# Designing a minibinder against a Capnocytophaga YopX domain protein

The target is a YopX protein domain-containing protein from Capnocytophaga.

Target sequence: MHPYIKNILENYTYPTIKSIAYPNGDMLVLQGQWLGEEYHLRILCQSTLDSYFKYNEADYVSNLYPQKVAENDQYEVYGGECSWEGDGFIYIINKESSELLWFLFLDNSEYFKEAYFEDTNHIIAHSELNLRLRIPINAPEKLSVIK

Starting minibinder, 81 residues long: MKIDKDYVGVPVSLWDEDEGRPSDPIIFLIPKDEEDDTEKVKEFIRKSLAKLSDEQIEALQKKAGFYINVDELEDDELDFN

Modelled complex:
């Protein structure tokens, strides 16, 4: 587990950039924009937490208040409130290994306090701003916005 | 957004004084062979930001912060996807 990932999970902080972070410190930077009532989400670039913290202020972080929002035999899904109302996050823990699969952060979604398993490999997450995401658990980069 | 294969995208967040938090990033395109030279990259970012007006910065942030080295670009080479 990368030191920055360990810090995120121990201190409940995350950099305020729309992204998906992985246990090895890889980071996909995302673009998410509200165009009217539609949310448009895409991948901007590949980065790393190491690169991010080289060129960005270390205190540009959101404080997270995780709660378990869904669970099946294999996975625990966490979301919850943040220090900023607009921020939302979802992360997945493998129950057997207690290891993080990935961490999703969006600074314009509002809180994700509801989620469910569509099947054993996909979750549906629903934010308080009515953003609905379908997320393949083993390929979060293929997430999509749904109605 | 299109990124030439010889470049990497480096997200740089700027402080938003009105919101009191970081704004959307500007994505800087850094040559892959220069990425390890942290001080050179920081200087490039600083010089690039100093050349941009507040309106240009806001436009890059609104369009997901895409930036290429403006000293080497024709106007029609900017991609604001």
């Amino acid at each position: 587990m990368h030191p920055y990932i360990k810090n995120i999970l121990e201190n409940y902080t995350y950099p305020t950039i729309k992204s998906i972070a992985y246990p090895n410190g890889d980071m996909l930077v995302l673009q998410g924009q509200w165009l009217g009532e539609e949310y448009h989400l895409r991948i901007l670039c590949q980065s790393t937490l190491d690169s991010y913290f080289k060129y960005n202020e270390a205190d540009y972080v959101s404080n997270l208040y995780p709660q378990k929002v869904a669970e099946n035999d294999q996975y625990e899904v966490y979301g919850g409130e943040c220090s900023w109302e607009g921020d939302g996050f979802i992360y997945i823990i493998n129950k057997e290994s207690s290891e993080l699969l990935w961490f999703l952060f969006l600074d314009n979604s509002e809180y994700f306090k509801e989620a469910y398993f569509e099947d054993t490999n996909h979750i549906i997450a629903h934010s308080e701003l009515n953003l609905r995401l379908r997320i393949p658990i083993n390929a979060p980069e293929k997430l999509s916005v749904i109605k | 957004m299109k990124i030439d294969k010889d470049y990497v995208g480096v997200p740089v967040s700027l402080w938003d004084e009105d919101e009191g938090r970081p704004s959307d990033p500007i994505i800087f395109l850094i040559p892959k062979d220069e990425e390890d030279d942290t001080e050179k990259v920081k200087e490039f970012i600083r010089k690039s930001l100093a050349k941009l007006s507040d309106e240009q910065i806001e436009a890059l942030q609104k369009k997901a912060g895409f930036y290429i080295n403006v000293d080497e670009l024709e106007d029609d080479e900017l991609d604001f996807n």

The site on the target includes aromatic residues (Y52, Y55, Y60, W84), aliphatic ones (I17, V29, L44) and charged ones (K18, K54, D87). Every structure and binding outcome here comes from computer prediction rather than measurement. Each step mutates the best binder so far, called the incumbent.

## Step 1

Would you expect R to S at position 21, with D to Y at position 24, to loosen the binder's predicted hold?

Result: Yes, it loosens greatly in the model, and the starting design stays.

These loop residues originally form salt bridges, R21 with target D87 and D24 with target K18, and R21 also lies against target W84. Serine makes no lasting contact, and tyrosine only grazes the target. Losing the charge pairs probably outweighs a new one between binder E35 and target K54.

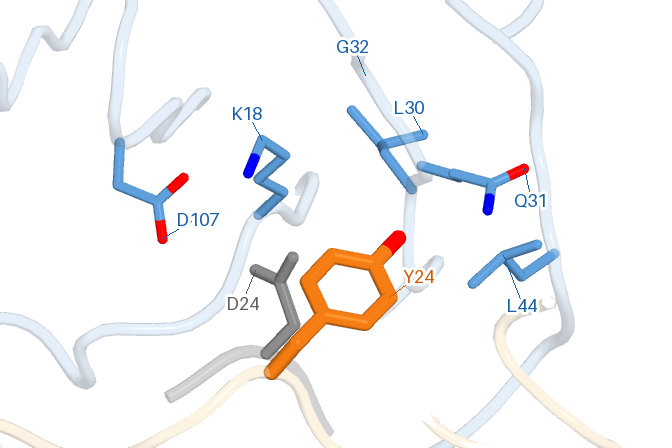
D to Y at position 24 near target K18 and D107, with the old side chain gray, the new one orange and target residues blue. Dashes in these pictures mark polar contacts in a single prediction; the description keeps to bonds found in a majority of the models.

## Step 2

Can you tell me whether T to W at position 38, with K to Q at position 42, leaves predicted binding better or worse than the incumbent's?

Result: Worse, so neither is kept.

Both positions lie in the binder's first helix and rest against target Y55 before and after. The contacts do not explain the decline.

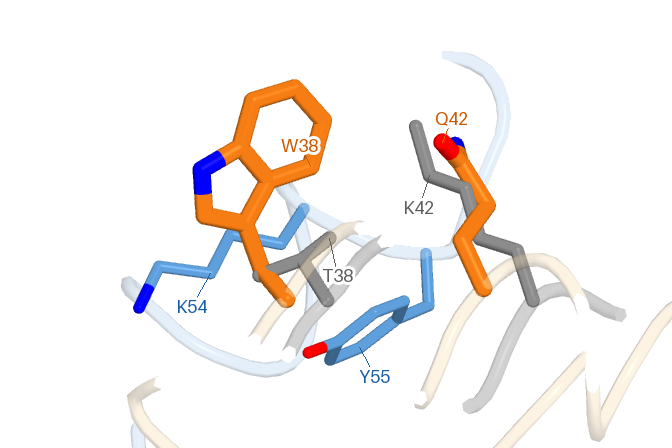
T to W at position 38 and K to Q at position 42, beside target K54 and Y55.

## Step 3

Does V to D at position 10, with I to M at position 27, help or hurt predicted binding?

Result: It hurts badly, and both are dropped.

In the binder's first strand, aspartate gains a hydrogen bond to target S51 but puts a charge against target Y55, where valine offers a nonpolar surface. In the second strand, methionine trades isoleucine's contacts with target L44 and C45 for V29. Either partial burial of the charge or the shifted packing could be responsible.

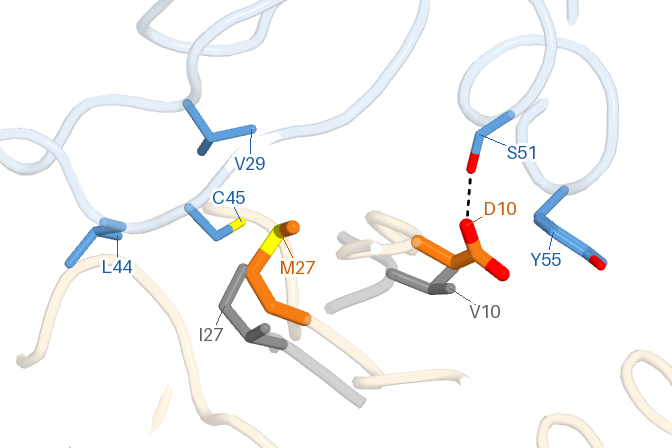
V to D at position 10 and I to M at position 27, with target V29, L44, C45, S51 and Y55.

## Step 4

Would you expect S to T at position 13, with D to M at position 24, to loosen the modelled grip?

Result: Yes, it is predicted to loosen, and the incumbent stands.

In the binder's loop, threonine keeps the backbone hydrogen bond to target N56 and adds contact with target Y60. Methionine gives up the salt bridge to target K18 and finds no stable partner. Both replacements of binder D24 accompany a decline, suggesting that its charge matters, though neither is tested alone.

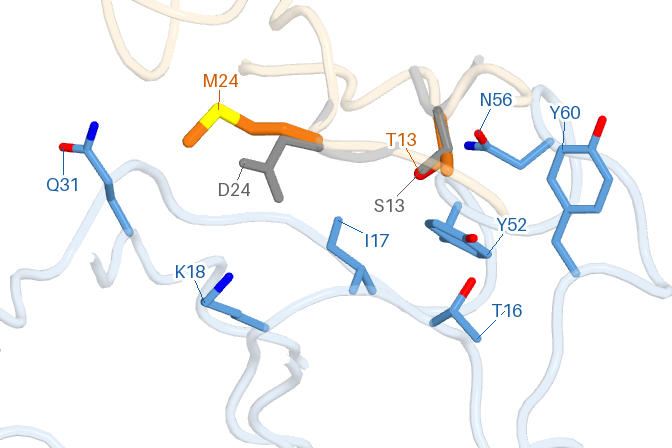
S to T at position 13 and D to M at position 24, with target K18, N56 and Y60.

## Step 5

Is predicted binding better or worse with K to E at position 5 and S to L at position 13?

Result: Better, and this pair makes the new incumbent.

Leucine retains the backbone bond to target N56 while nestling against target I17, Y52 and Y60, a hydrophobic patch suited to its branched, nonpolar side chain. Loop position 5 has no lasting target contact either way. Leucine is therefore the likelier cause, although the mutations arrive together.

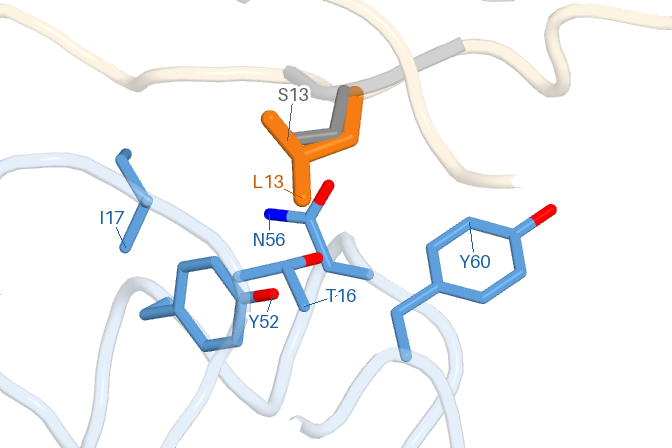
S to L at position 13, among target I17, Y52, N56 and Y60.

## Step 6

Does T to V at position 38, with A to S at position 50, help or hurt computed binding?

Result: Neither. The prediction is about the same, so the incumbent stays.

Both sit in the binder's first helix. Valine, similar in shape to threonine, keeps contact with target Y55 and adds K54, while position 50 stays off the interface. Binder E35 and D36 gain salt bridges to target K54 without evident net benefit.

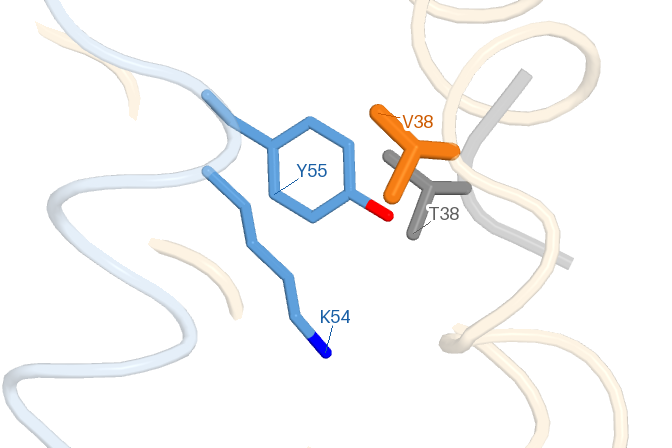
T to V at position 38, beside target K54 and Y55.

## Step 7

Would you expect I to A at position 68, with F to N at position 80, to weaken the predicted hold?

Result: No, the modelled hold is essentially unchanged. Neither is adopted.

Neither loop position steadily engages the target before or after, which may be why removing these large hydrophobic side chains matters little.

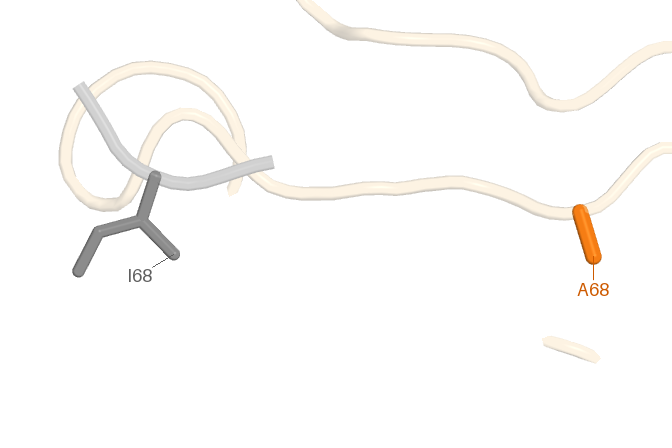
I to A at position 68, with the old binder overlaid on the new pose and no target residue close enough to draw.

## Step 8

Take L to P at position 13, R to I at position 21, E to L at position 35 and K to A at position 42: is predicted binding better or worse?

Result: Worse, and all are discarded.

Proline still meets target I17, Y52 and Y60, but it lacks an amide hydrogen, and the backbone bond to target N56 disappears. Isoleucine keeps contact with target W84 but cannot form arginine's salt bridge to D87. Binder L35 and A42 still engage target Y55. The lost polar bonds are plausible causes, though their effects cannot be separated.

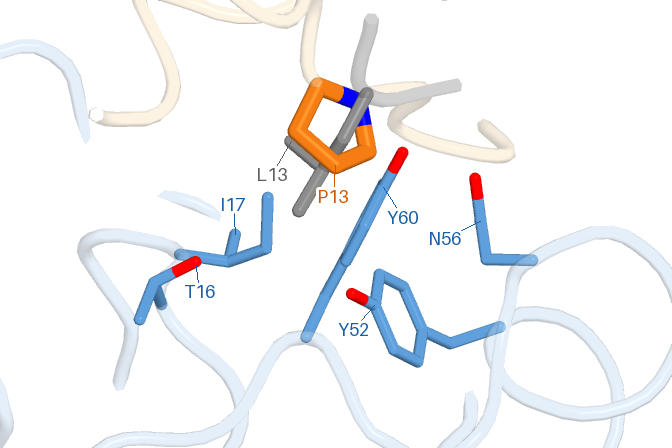
L to P at position 13, among target I17, Y52, N56 and Y60.

## Step 9

Does E to V at position 19, with E to W at position 72, help or hurt in the model?

Result: Neither, so the incumbent remains.

Loop position 19 only brushes target W84 with either side chain, and position 72, in the third helix, stays out of contact. Extra hydrophobic surface seems to offer little without a close partner.

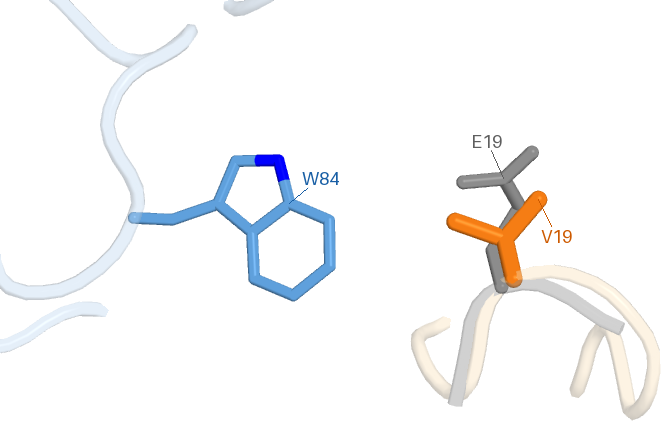
E to V at position 19, near target W84.

## Step 10

Would you expect L to Y at position 13, with T to L at position 38, to loosen the computed hold?

Result: Yes, the predicted hold is far weaker, and both are rejected.

The model cannot place this binder reliably, so there are no new contacts to interpret. Tyrosine may be too bulky for leucine's place among target I17, Y52 and Y60, but the mutation beside target Y55 could also contribute.

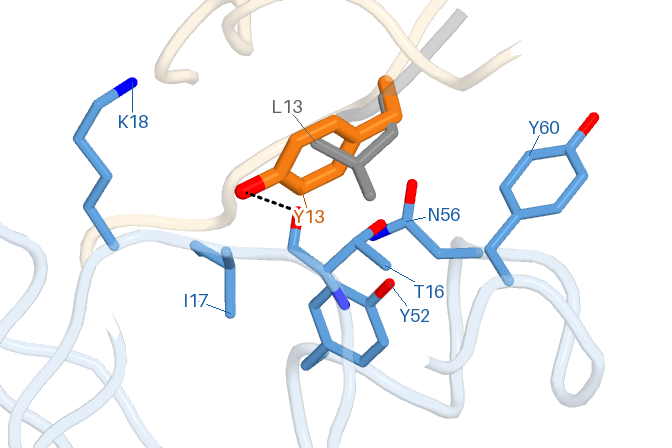
L to Y at position 13, with target I17, Y52, N56 and Y60.

## Step 11

Can you tell me whether G to A at position 9, D to E at position 18, T to V at position 38 and E to K at position 39 leave predicted binding better or worse?

Result: Better. All four carry forward into the new incumbent.

In the first strand, glycine only skims the target, whereas alanine rests on target C45 and makes a backbone hydrogen bond to S47. Positions 18 and 39 have no lasting contacts. Valine stays against target Y55 and binder D36 pairs with target K54, but both features appear in step 6 without benefit. That points toward alanine's added methyl group, without isolating it.

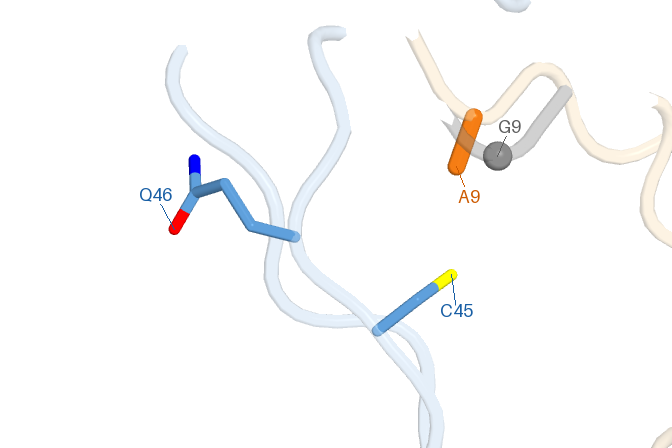
G to A at position 9, beside target C45 and Q46.

## Step 12

Does V to N at position 12, with L to N at position 13, help or hurt predicted binding?

Result: It hurts severely, and neither is kept.

The asparagines add hydrogen bonds to target Y52 and the backbone of target T16 and Y55. However, position 13 loses its packing with target I17 and Y60, and binder I45 leaves target Y55. Polar bonds appear to be a poor substitute for hydrophobic contact here.

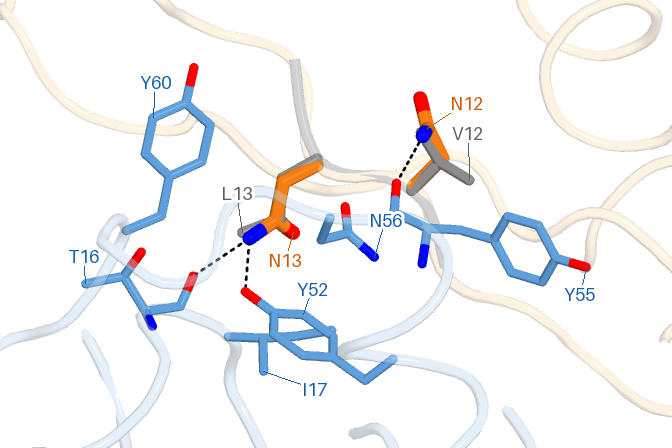
V to N at position 12 and L to N at position 13, with target T16, I17, Y52, Y55 and Y60.

## Step 13

Would you expect D to E at position 71, with E to G at position 72, to loosen the predicted grip?

Result: No, it is modelled as about the same, and the incumbent stays.

These third-helix positions make no sustained target contact in either design, which probably explains their tolerance.

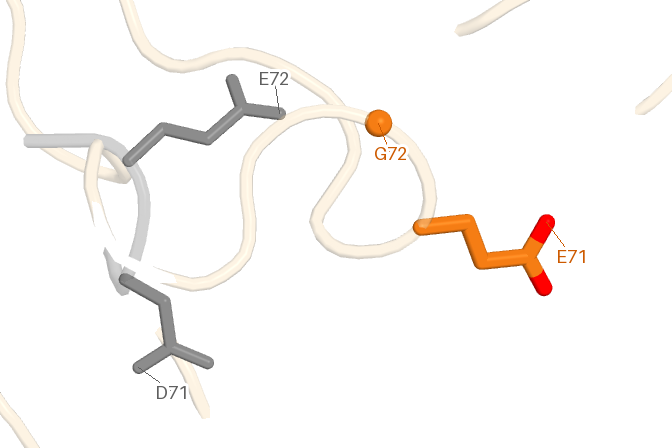
D to E at position 71 and E to G at position 72, with the old binder overlaid on the new pose and no target residue near enough to show.

## Step 14

Is computed binding better or worse with P to L at position 22 and K to D at position 63?

Result: Worse, so both are dropped.

Leucine touches target Y60 as proline does, yet binder W15 loses that same tyrosine, and binder R21 loses target W84 and D87. Proline's rigid ring may hold this loop in position. Position 63, in the second helix, remains at the fringe of the interface, though its charge reversal could matter.

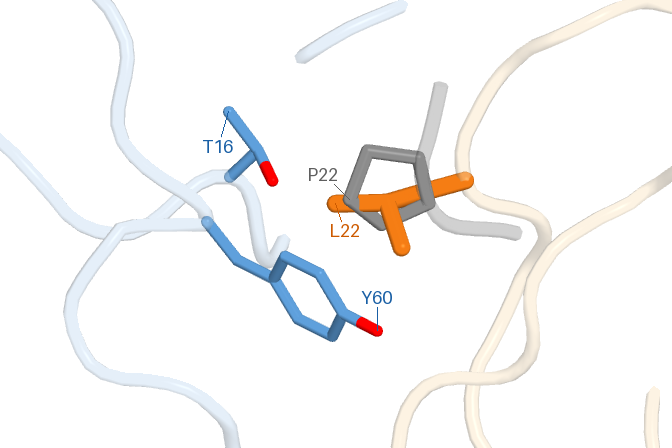
P to L at position 22, near target T16 and Y60.

## Step 15

Does A to G at position 64, with F to I at position 66, help or hurt modelled binding?

Result: Neither, and the incumbent is retained.

Glycine reduces alanine's packing against target L44 to a glancing touch, while position 66 has no regular partner. This loop seems to contribute little.

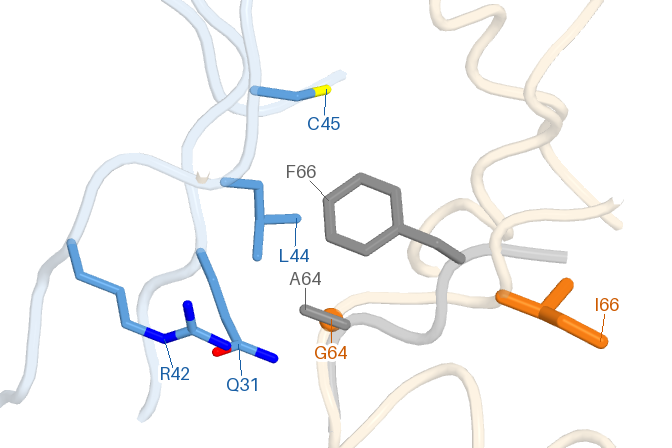
A to G at position 64 and F to I at position 66, near target Q31, R42, L44 and C45.

## Step 16

Would you expect P to L at position 22, E to H at position 35, I to L at position 45 and K to T at position 63 to loosen the predicted hold?

Result: Yes, it loosens in the model, and none is kept.

Histidine preserves glutamate's hydrogen bonds and adds packing against target S51 and K54. Binder L45 still meets target Y55, and position 63 stays peripheral. Binder W15 and R21 lose the same contacts as in step 14, strengthening the inference that P22 organizes their loop.

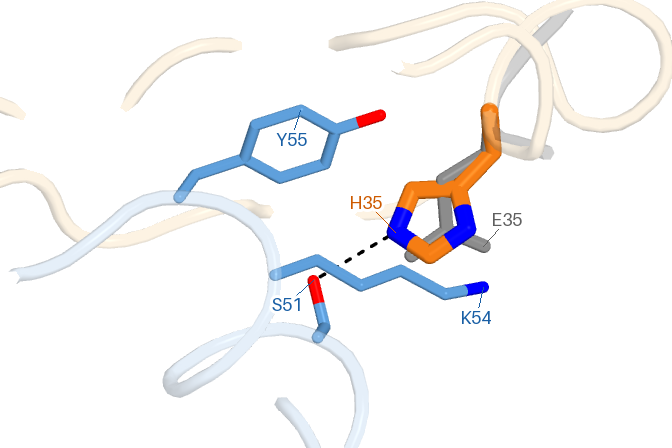
E to H at position 35, beside target S51, K54 and Y55.

## What this target wants

The best design overall comes from step 11 and is predicted to bind better than the start. It carries E5, A9, L13, E18, V38 and K39.

Final sequence: MKIDEDYVAVPVLLWDEEEGRPSDPIIFLIPKDEEDDVKKVKEFIRKSLAKLSDEQIEALQKKAGFYINVDELEDDELDFN

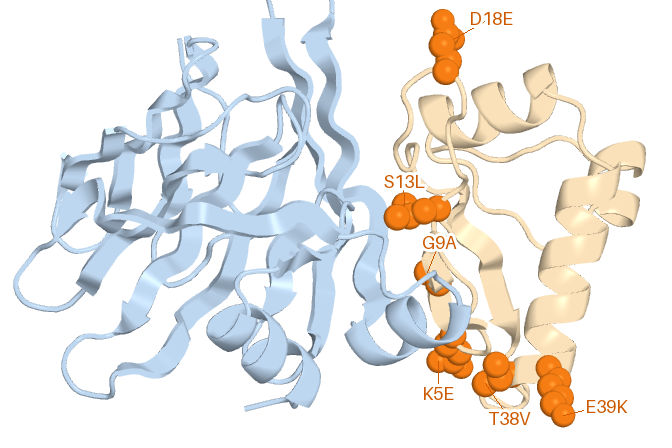
The final complex, with the target pale blue, the binder pale orange and side chains that differ from the start as orange spheres.

The predictions favor closely fitted nonpolar side chains: leucine at binder position 13 against target I17, Y52 and Y60, alanine at 9 against target C45, and isoleucine at 27 against target L44 and C45. Binder V10, V38, V41, K42 and I45 gather around target Y55, while backbone hydrogen bonds reach target S47 and N56.

They also favor keeping complementary charges, binder R21 for target D87 and binder D24 for target K18, with proline at 22 apparently bracing the loop.

Although the mutations come in groups, the predictions argue against asparagine, tyrosine or proline at 13, a negative charge at 10, large side chains at 38, and replacing binder R21, P22 or D24.